The target is a DUF1659 domain-containing protein from Phascolarctobacterium.

Target sequence: MKGAENMTVSKNPTSLKLSMDVENGTNSLGAMQTKSTSVGSVRLDAEAAKCLAVTEAIGELMSHAVVNVYVTEKAELDKAE

Starting antibody Fv, numbered sequentially along each chain: VH: QVQLVQSGAEVKKPGSSVKVSCKASGGTKRINMISWVRQAPGQGLEWMGWIVPVLGMTNYAQKFQGRVIITADESSNTAYMELNSLKSEDTAVYYCAKTPLTLPGEPPDPDGNVINIWGQGTMVTVSS VL: DIVLTQTPLSLPVSLGDQASISCRSSQSLLHSNGNSYLHWYLQKPGQSPKLLIYKASNRASGVPDRFSGSGSGTDFTLKISRVEAEDLGVYFCSQFGLNGTPTFGAGTKLELK

Predicted structure:
Amino acid sequence: MKGAENMTVSKNPTSLKLSMDVENGTNSLGAMQTKSTSVGSVRLDAEAAKCLAVTEAIGELMSHAVVNVYVTEKAELDKAE
Amino acid sequence: QVQLVQSGAEVKKPGSSVKVSCKASGGTKRINMISWVRQAPGQGLEWMGWIVPVLGMTNYAQKFQGRVIITADESSNTAYMELNSLKSEDTAVYYCAKTPLTLPGEPPDPDGNVINIWGQGTMVTVSS
Amino acid sequence: DIVLTQTPLSLPVSLGDQASISCRSSQSLLHSNGNSYLHWYLQKPGQSPKLLIYKASNRASGVPDRFSGSGSGTDFTLKISRVEAEDLGVYFCSQFGLNGTPTFGAGTKLELK
């Protein structure tokens, strides 16, 4: 039984991307709409606080108000044994 | 006063790659964003992309997406631009330039949201 | 992309002339903060571009007051009240501060008649 339970699967991050939602007008009911906008790719070891600070500073280079900031991780799954 | 010093001129064959360096020296303030801009002989300026060194965060012009890789080494205050699959149309002077980005707690750049400090340029010639 | 169209592409002058260069943007460069994010550069032969005017009308440090910028939104003008020999070269307009991606006009060559 020992060998069968010891299959290890690892998650190996390969990229991190920053994106944000920006204001994008209102719909016919008057609700605020957002649009997802890519900001850029970052190092895997990027600190979340710095990611947020930089993305907000970049938001000031844009003509739209920033609503939310996201980090998306892509990771490879493989058998690490 | 910060200065941007680039690596020397290069002659390349079609299909090869080039990597140009840009070292920041002389300033007391960290450079938060560096752009790469090229100029073909007798032609205008073309933005290729920027990097935010503290995050390694990049944004590329669509024309260069997939061929350009911009990186930075904070320990040496050096940014790099690599352009792959070179063609004769890539013959140009390549500039790095400080692109203002003010983080929370930093004083604003006196010149605002404008590229003000440029490297001396690196001539890259692509010929068979 | 925000396209910047400069006119004229070549501007022959005599020293002491007034010169006027136009830049038109495909989109408004007026930010919600009231500034128009249009900038002017001079590139002399064999040199890197040098900033002259930022945000339409502000002279960069060390730029003589014979240079002035005006305009808002989509139409912008750079004027040189009395052209000197050191003013010869290629003038570029540029936009940055609206969508995170700078673009440049094609340039105007200021040259002696």

All structures and effects here are computed predictions, and none has been confirmed by experiment.

## Round 1

Q: Heavy P53 and V54 in CDR-H2 make backbone hydrogen bonds to target R43, and heavy V54 also meets target K50. Heavy L103 in CDR-H3 rests on target V54. What do heavy P53V, V54L and L103R do?

A: The variant comes out behind in the prediction and is dropped. Heavy L54 keeps its bond and shifts onto target V54, but heavy V53 only grazes R43 and heavy R103 finds no steady partner. Replacing a hydrophobic contact with a charge may contribute.

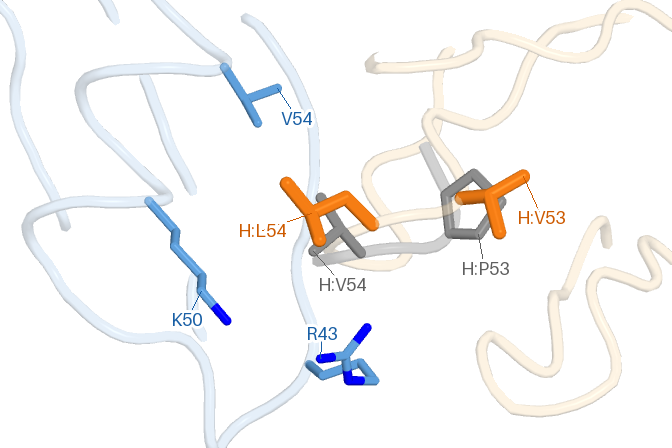
Heavy V54L and P53V beside target R43, K50 and V54, with old side chains gray, new ones orange and target residues blue. These views use one predicted model apiece and draw its polar contacts as dashes; only those that persist from model to model count as bonds in the text.

## Round 2

Q: Heavy L55 in CDR-H2 nestles among target V42, K50, C51 and V54 and bonds to R43's backbone. Heavy G56 skims target S41 to R43, and heavy L103 meets target V54. How do heavy L55M, G56P and L103M fare?

A: The predicted effect is neutral, so the starting design stays. Heavy M55 keeps most of the pocket, P56 leans on target R43, and M103 adds target A53. The new packing may offset the loop's lost bonds to R43.

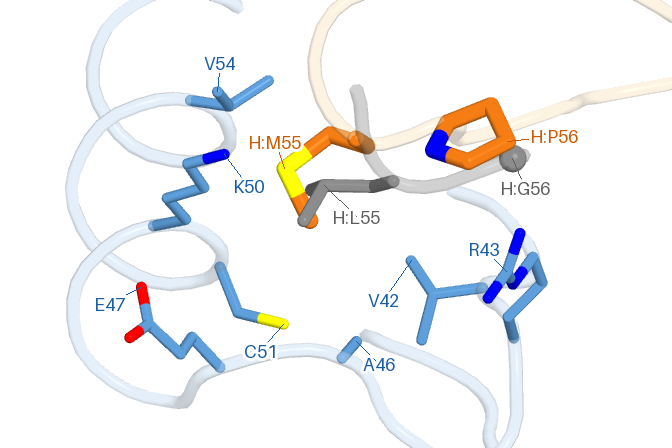
Heavy L55M and G56P near target V42, R43, K50, C51 and V54.

## Round 3

Q: Heavy L101 in CDR-H3 lies against target helix residues A57 and I58. What follows from heavy L101I?

A: The prediction is about level, and leucine stays. Isoleucine only brushes those residues, while light S32 gains a backbone bond to target S63, possibly compensating.

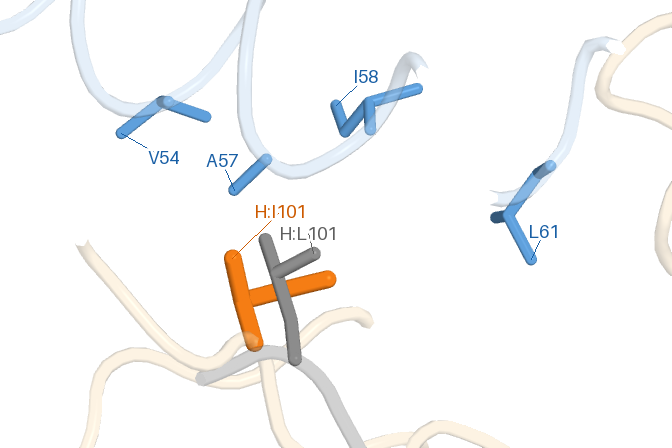
Heavy L101I beside target V54, A57, I58 and L61.

## Round 4

Q: In CDR-H3, heavy L101 covers target A57 and I58, and heavy N113 meets target L61. Light H31 in CDR-L1 grazes target E60 and M62. What about heavy L101R and N113F with light H31K?

A: This set comes out far behind in the prediction and is discarded. No reliable complex emerges, so the cause is uncertain, although arginine plausibly suits a hydrophobic helix face poorly.

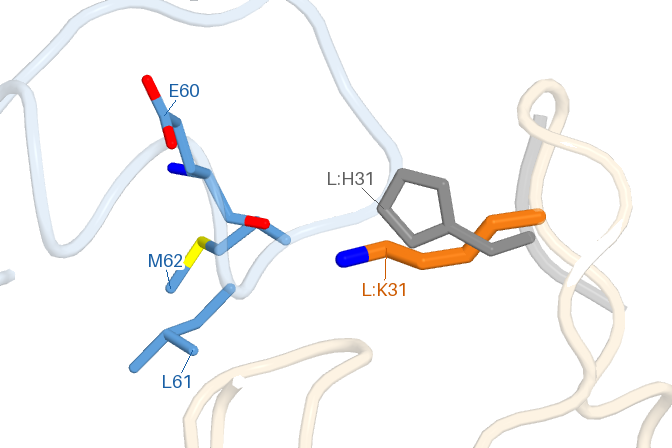
Light H31K, laid onto the earlier design's pose, near target E60, L61 and M62.

## Round 5

Q: Heavy P53 bonds to target R43, heavy L55 fills the adjacent pocket, and light N99 in CDR-L3 bonds to target L61's backbone. How do heavy P53Y and L55R with light N99D compare?

A: The predicted effect is strongly negative, and none is kept. The binder cannot be placed with confidence. Burying arginine near target R43 and K50 could be costly, but any of the substitutions may be responsible.

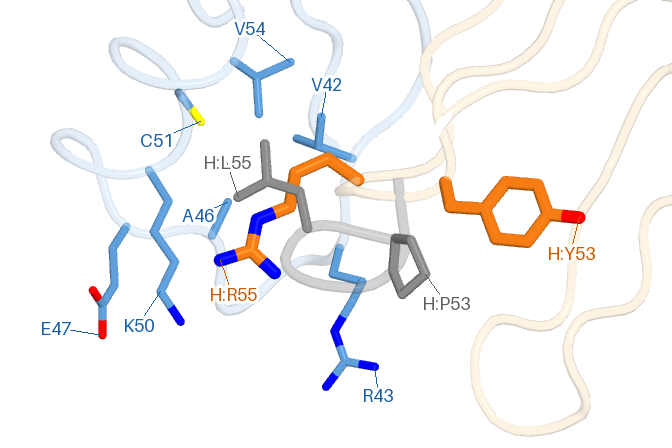
Heavy L55R and P53Y near target V42, R43, K50, C51 and V54.

## Round 6

Q: Heavy P104 in CDR-H3 sits against target A53. What does heavy P104T change?

A: The prediction hardly moves, and proline stays. Threonine hydrogen-bonds to target E56, and heavy L103 picks up A53, while heavy L101 leaves target I58. These gains and losses seem to cancel.

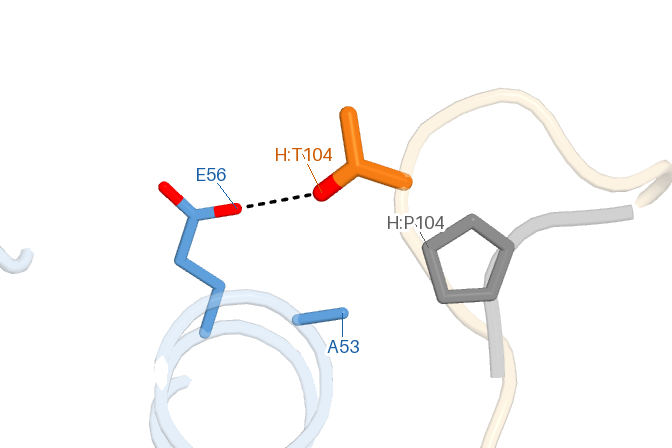
Heavy P104T beside target A53 and E56.

## Round 7

Q: Heavy L55 occupies the pocket by target V42 and C51, and heavy T58 in CDR-H2 pairs with target S41 through the backbone. What comes of heavy L55H and T58S?

A: The pair comes out behind in the prediction and is set aside. Histidine retains only target V54, and serine merely grazes target V39. Both backbone links disappear, so poorer packing and looser pairing are each plausible causes.

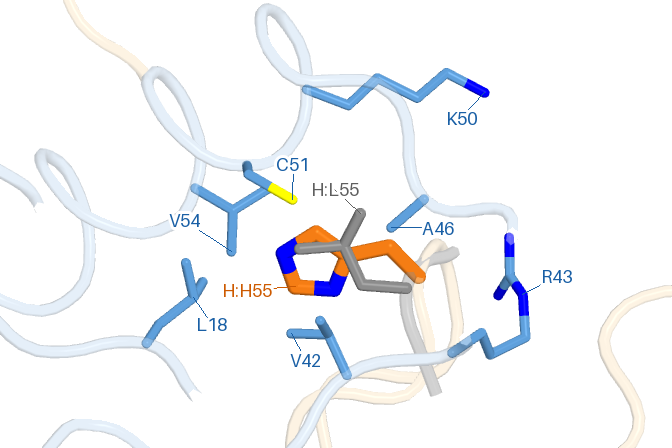
Heavy L55H among target L18, V42, R43, K50, C51 and V54.

## Round 8

Q: Heavy L55 contacts target V42, K50, C51 and V54. What does heavy L55S do alone?

A: Its predicted effect is negative, so leucine remains. Serine scarcely reaches the pocket walls, and backbone bonds to target R43, L61 and S63 vanish. A small polar side chain probably leaves this hydrophobic space unfilled.

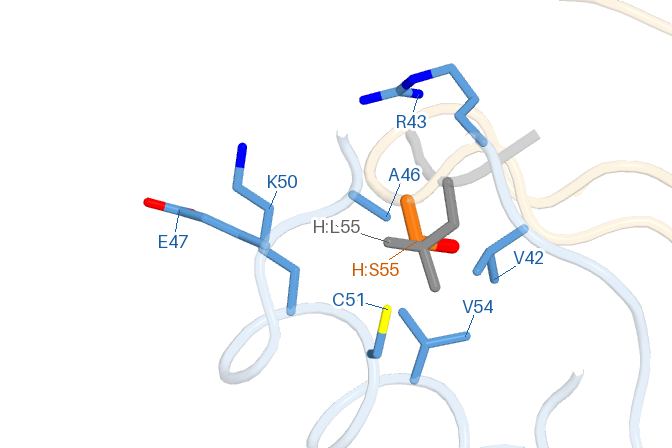
Heavy L55S near target V42, R43, A46 and V54.

## Round 9

Q: Heavy V52 in CDR-H2 and heavy L55 both touch target V54, while heavy P104 touches target A53. How do heavy V52L, L55N and P104G fare?

A: They come out far behind in the prediction and are dropped. There is no dependable pose to inspect. Polar asparagine may suit the pocket poorly, and glycine may loosen CDR-H3, but their effects cannot be separated.

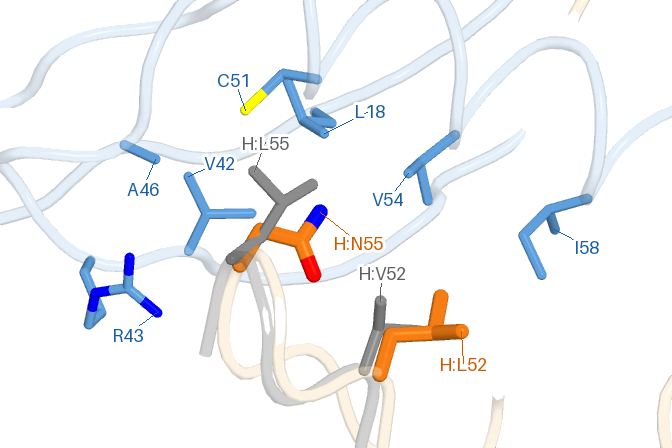
Heavy L55N and V52L near target V42, C51, V54 and I58.

## Round 10

Q: Heavy L55 puts a branched hydrophobic side chain between target V42, K50, C51 and V54. What happens with the aromatic substitution heavy L55F?

A: The predicted effect is negative, and the starting design stands. Phenylalanine keeps the pocket contacts except K50, but heavy positions 53 and 55 lose their bonds to target R43. Shape apparently matters as well as hydrophobicity.

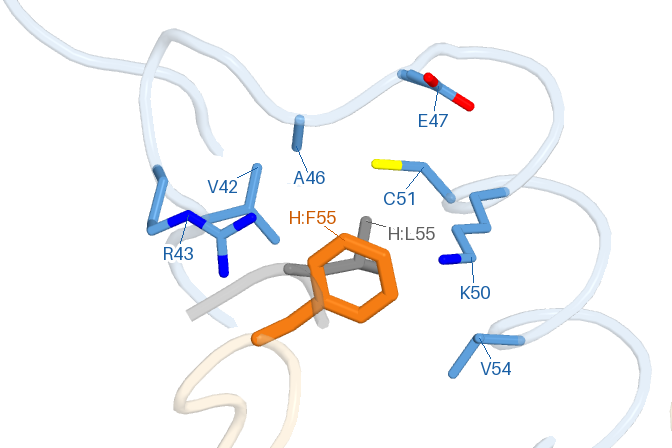
Heavy L55F among target V42, R43, K50, C51 and V54.

## Round 11

Q: Heavy I31 in CDR-H1 has no steady target contact. What does heavy I31V do?

A: It comes out ahead in the prediction and becomes the best design so far. Valine only grazes target V54. Elsewhere, heavy M33 gains target L61 and heavy N59 bonds to target V39's backbone, while some other packing is lost. The contacts offer no clear explanation.

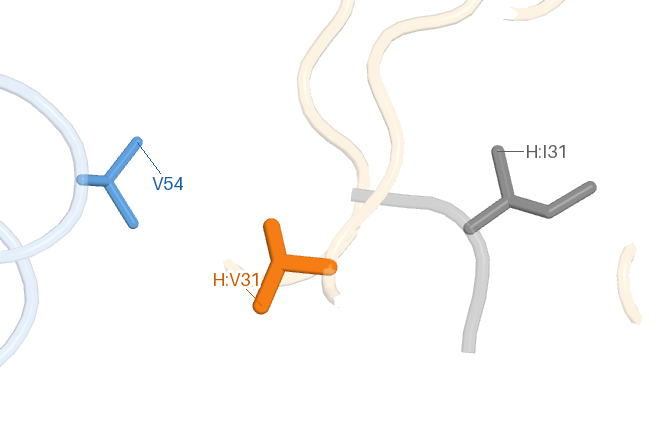
Heavy I31V near target V54, with the old binder laid onto the new pose.

## Round 12

Q: Heavy D111 in CDR-H3 has no steady partner, and light L98 in CDR-L3 bonds to the backbones of target L61 and S63. What follows from heavy D111E with light L98D?

A: The predicted effect is positive, and both join the best design so far. Light D98 forms a salt bridge with target K35 and hydrogen bonds with T37 and H64, while light H31 settles against target H64 and A65. Heavy E111 remains out of steady contact. Aspartate's fit to this polar patch is the likelier reason, though it is not tested alone.

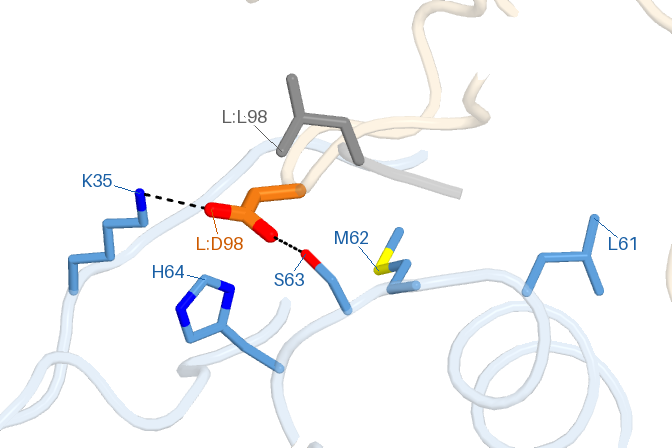
Light L98D near target K35, L61, S63 and H64.

## Round 13

Q: Heavy V52 rests on target V54, and light S28 and L29 in CDR-L1 skim the target loop around S63. How do heavy V52I with light S28E and L29P compare?

A: They finish about level with the best design so far in the prediction and are not kept. Heavy I52 adds target I58, but heavy M33 loses it, perhaps an even exchange. Both light residues remain peripheral.

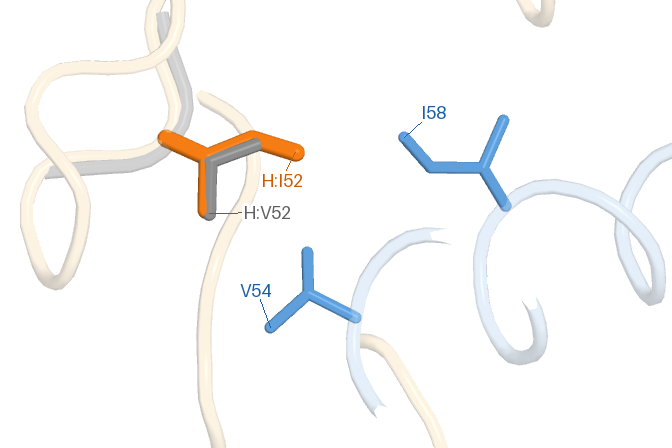
Heavy V52I beside target V54 and I58.

## Round 14

Q: Heavy T58 pairs with target S41's backbone, light L29 grazes target S63, and light G100 in CDR-L3 grazes target M62. What about heavy T58W with light L29K and G100A?

A: This variant comes out ahead in the prediction and becomes the best design so far. Heavy W58 keeps the backbone bond and lies over target S41 and V42, light A100 meets target V39, and light K29 stays peripheral. Bonds to target R43 shift from heavy 53 and 54 to 55 and 56. Fuller coverage of the target strand probably helps, though no substitution can be credited individually.

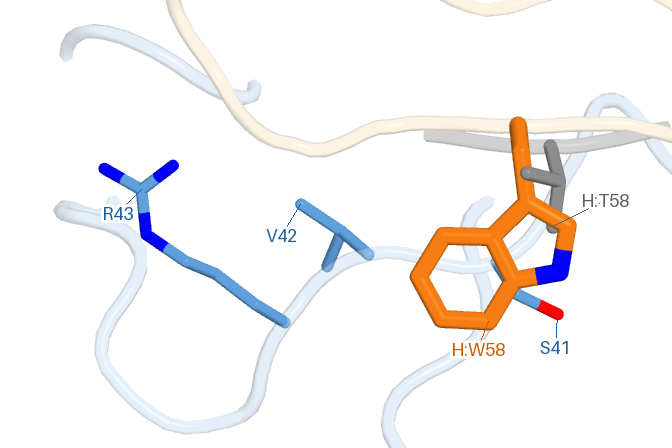
Heavy T58W beside target S41, V42 and R43.

## Round 15

Q: Light A100 touches target V39. What does light A100P do?

A: The predicted effect is neutral, so alanine stays. Proline also reaches target M20, I58 and M62, but heavy M57 loses target V39 and heavy L101 loses target A57. Packing seems redistributed rather than improved.

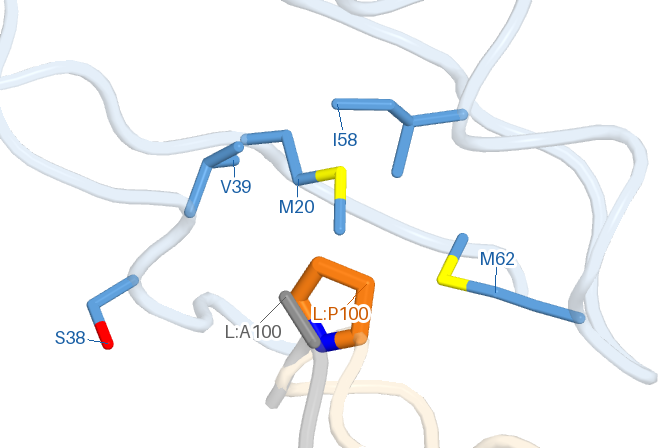
Light A100P among target M20, V39, I58 and M62.

## What the predictions favor

The best design overall comes from round 14 and is far ahead of the start in the prediction. It carries heavy I31V, T58W and D111E, and light L29K, L98D and G100A.

Final sequence: VH: QVQLVQSGAEVKKPGSSVKVSCKASGGTKRVNMISWVRQAPGQGLEWMGWIVPVLGMWNYAQKFQGRVIITADESSNTAYMELNSLKSEDTAVYYCAKTPLTLPGEPPDPEGNVINIWGQGTMVTVSS VL: DIVLTQTPLSLPVSLGDQASISCRSSQSKLHSNGNSYLHWYLQKPGQSPKLLIYKASNRASGVPDRFSGSGSGTDFTLKISRVEAEDLGVYFCSQFGDNATPTFGAGTKLELK

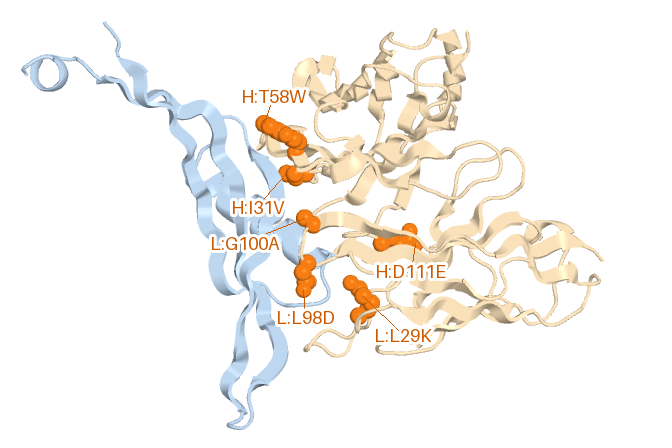
The final complex, with the target pale blue, the binder pale orange and side chains that differ from the start as orange spheres.

The predictions favor hydrophobic cover for the target helix at V54, I58 and L61, supplied by heavy M33, W50, V52, M57, L101 and L103 and light F96. The pocket by target V42, C51 and V54 suits leucine at heavy 55, with methionine tolerated in one combination.

Along target V39 to R43, the favored arrangement combines CDR-H2 backbone bonds with packing from heavy W58 and a small light A100. Near target T37 and H64, it places a hydrogen-bonding aspartate at light 98, although the K35 salt bridge is not evident in the final model.

The predictions argue against polar or aromatic residues at heavy 55. Less certainly, they also argue against arginine at heavy 101 or 103, and against extra packing that costs neighboring residues their contacts, which brings no modelled gain.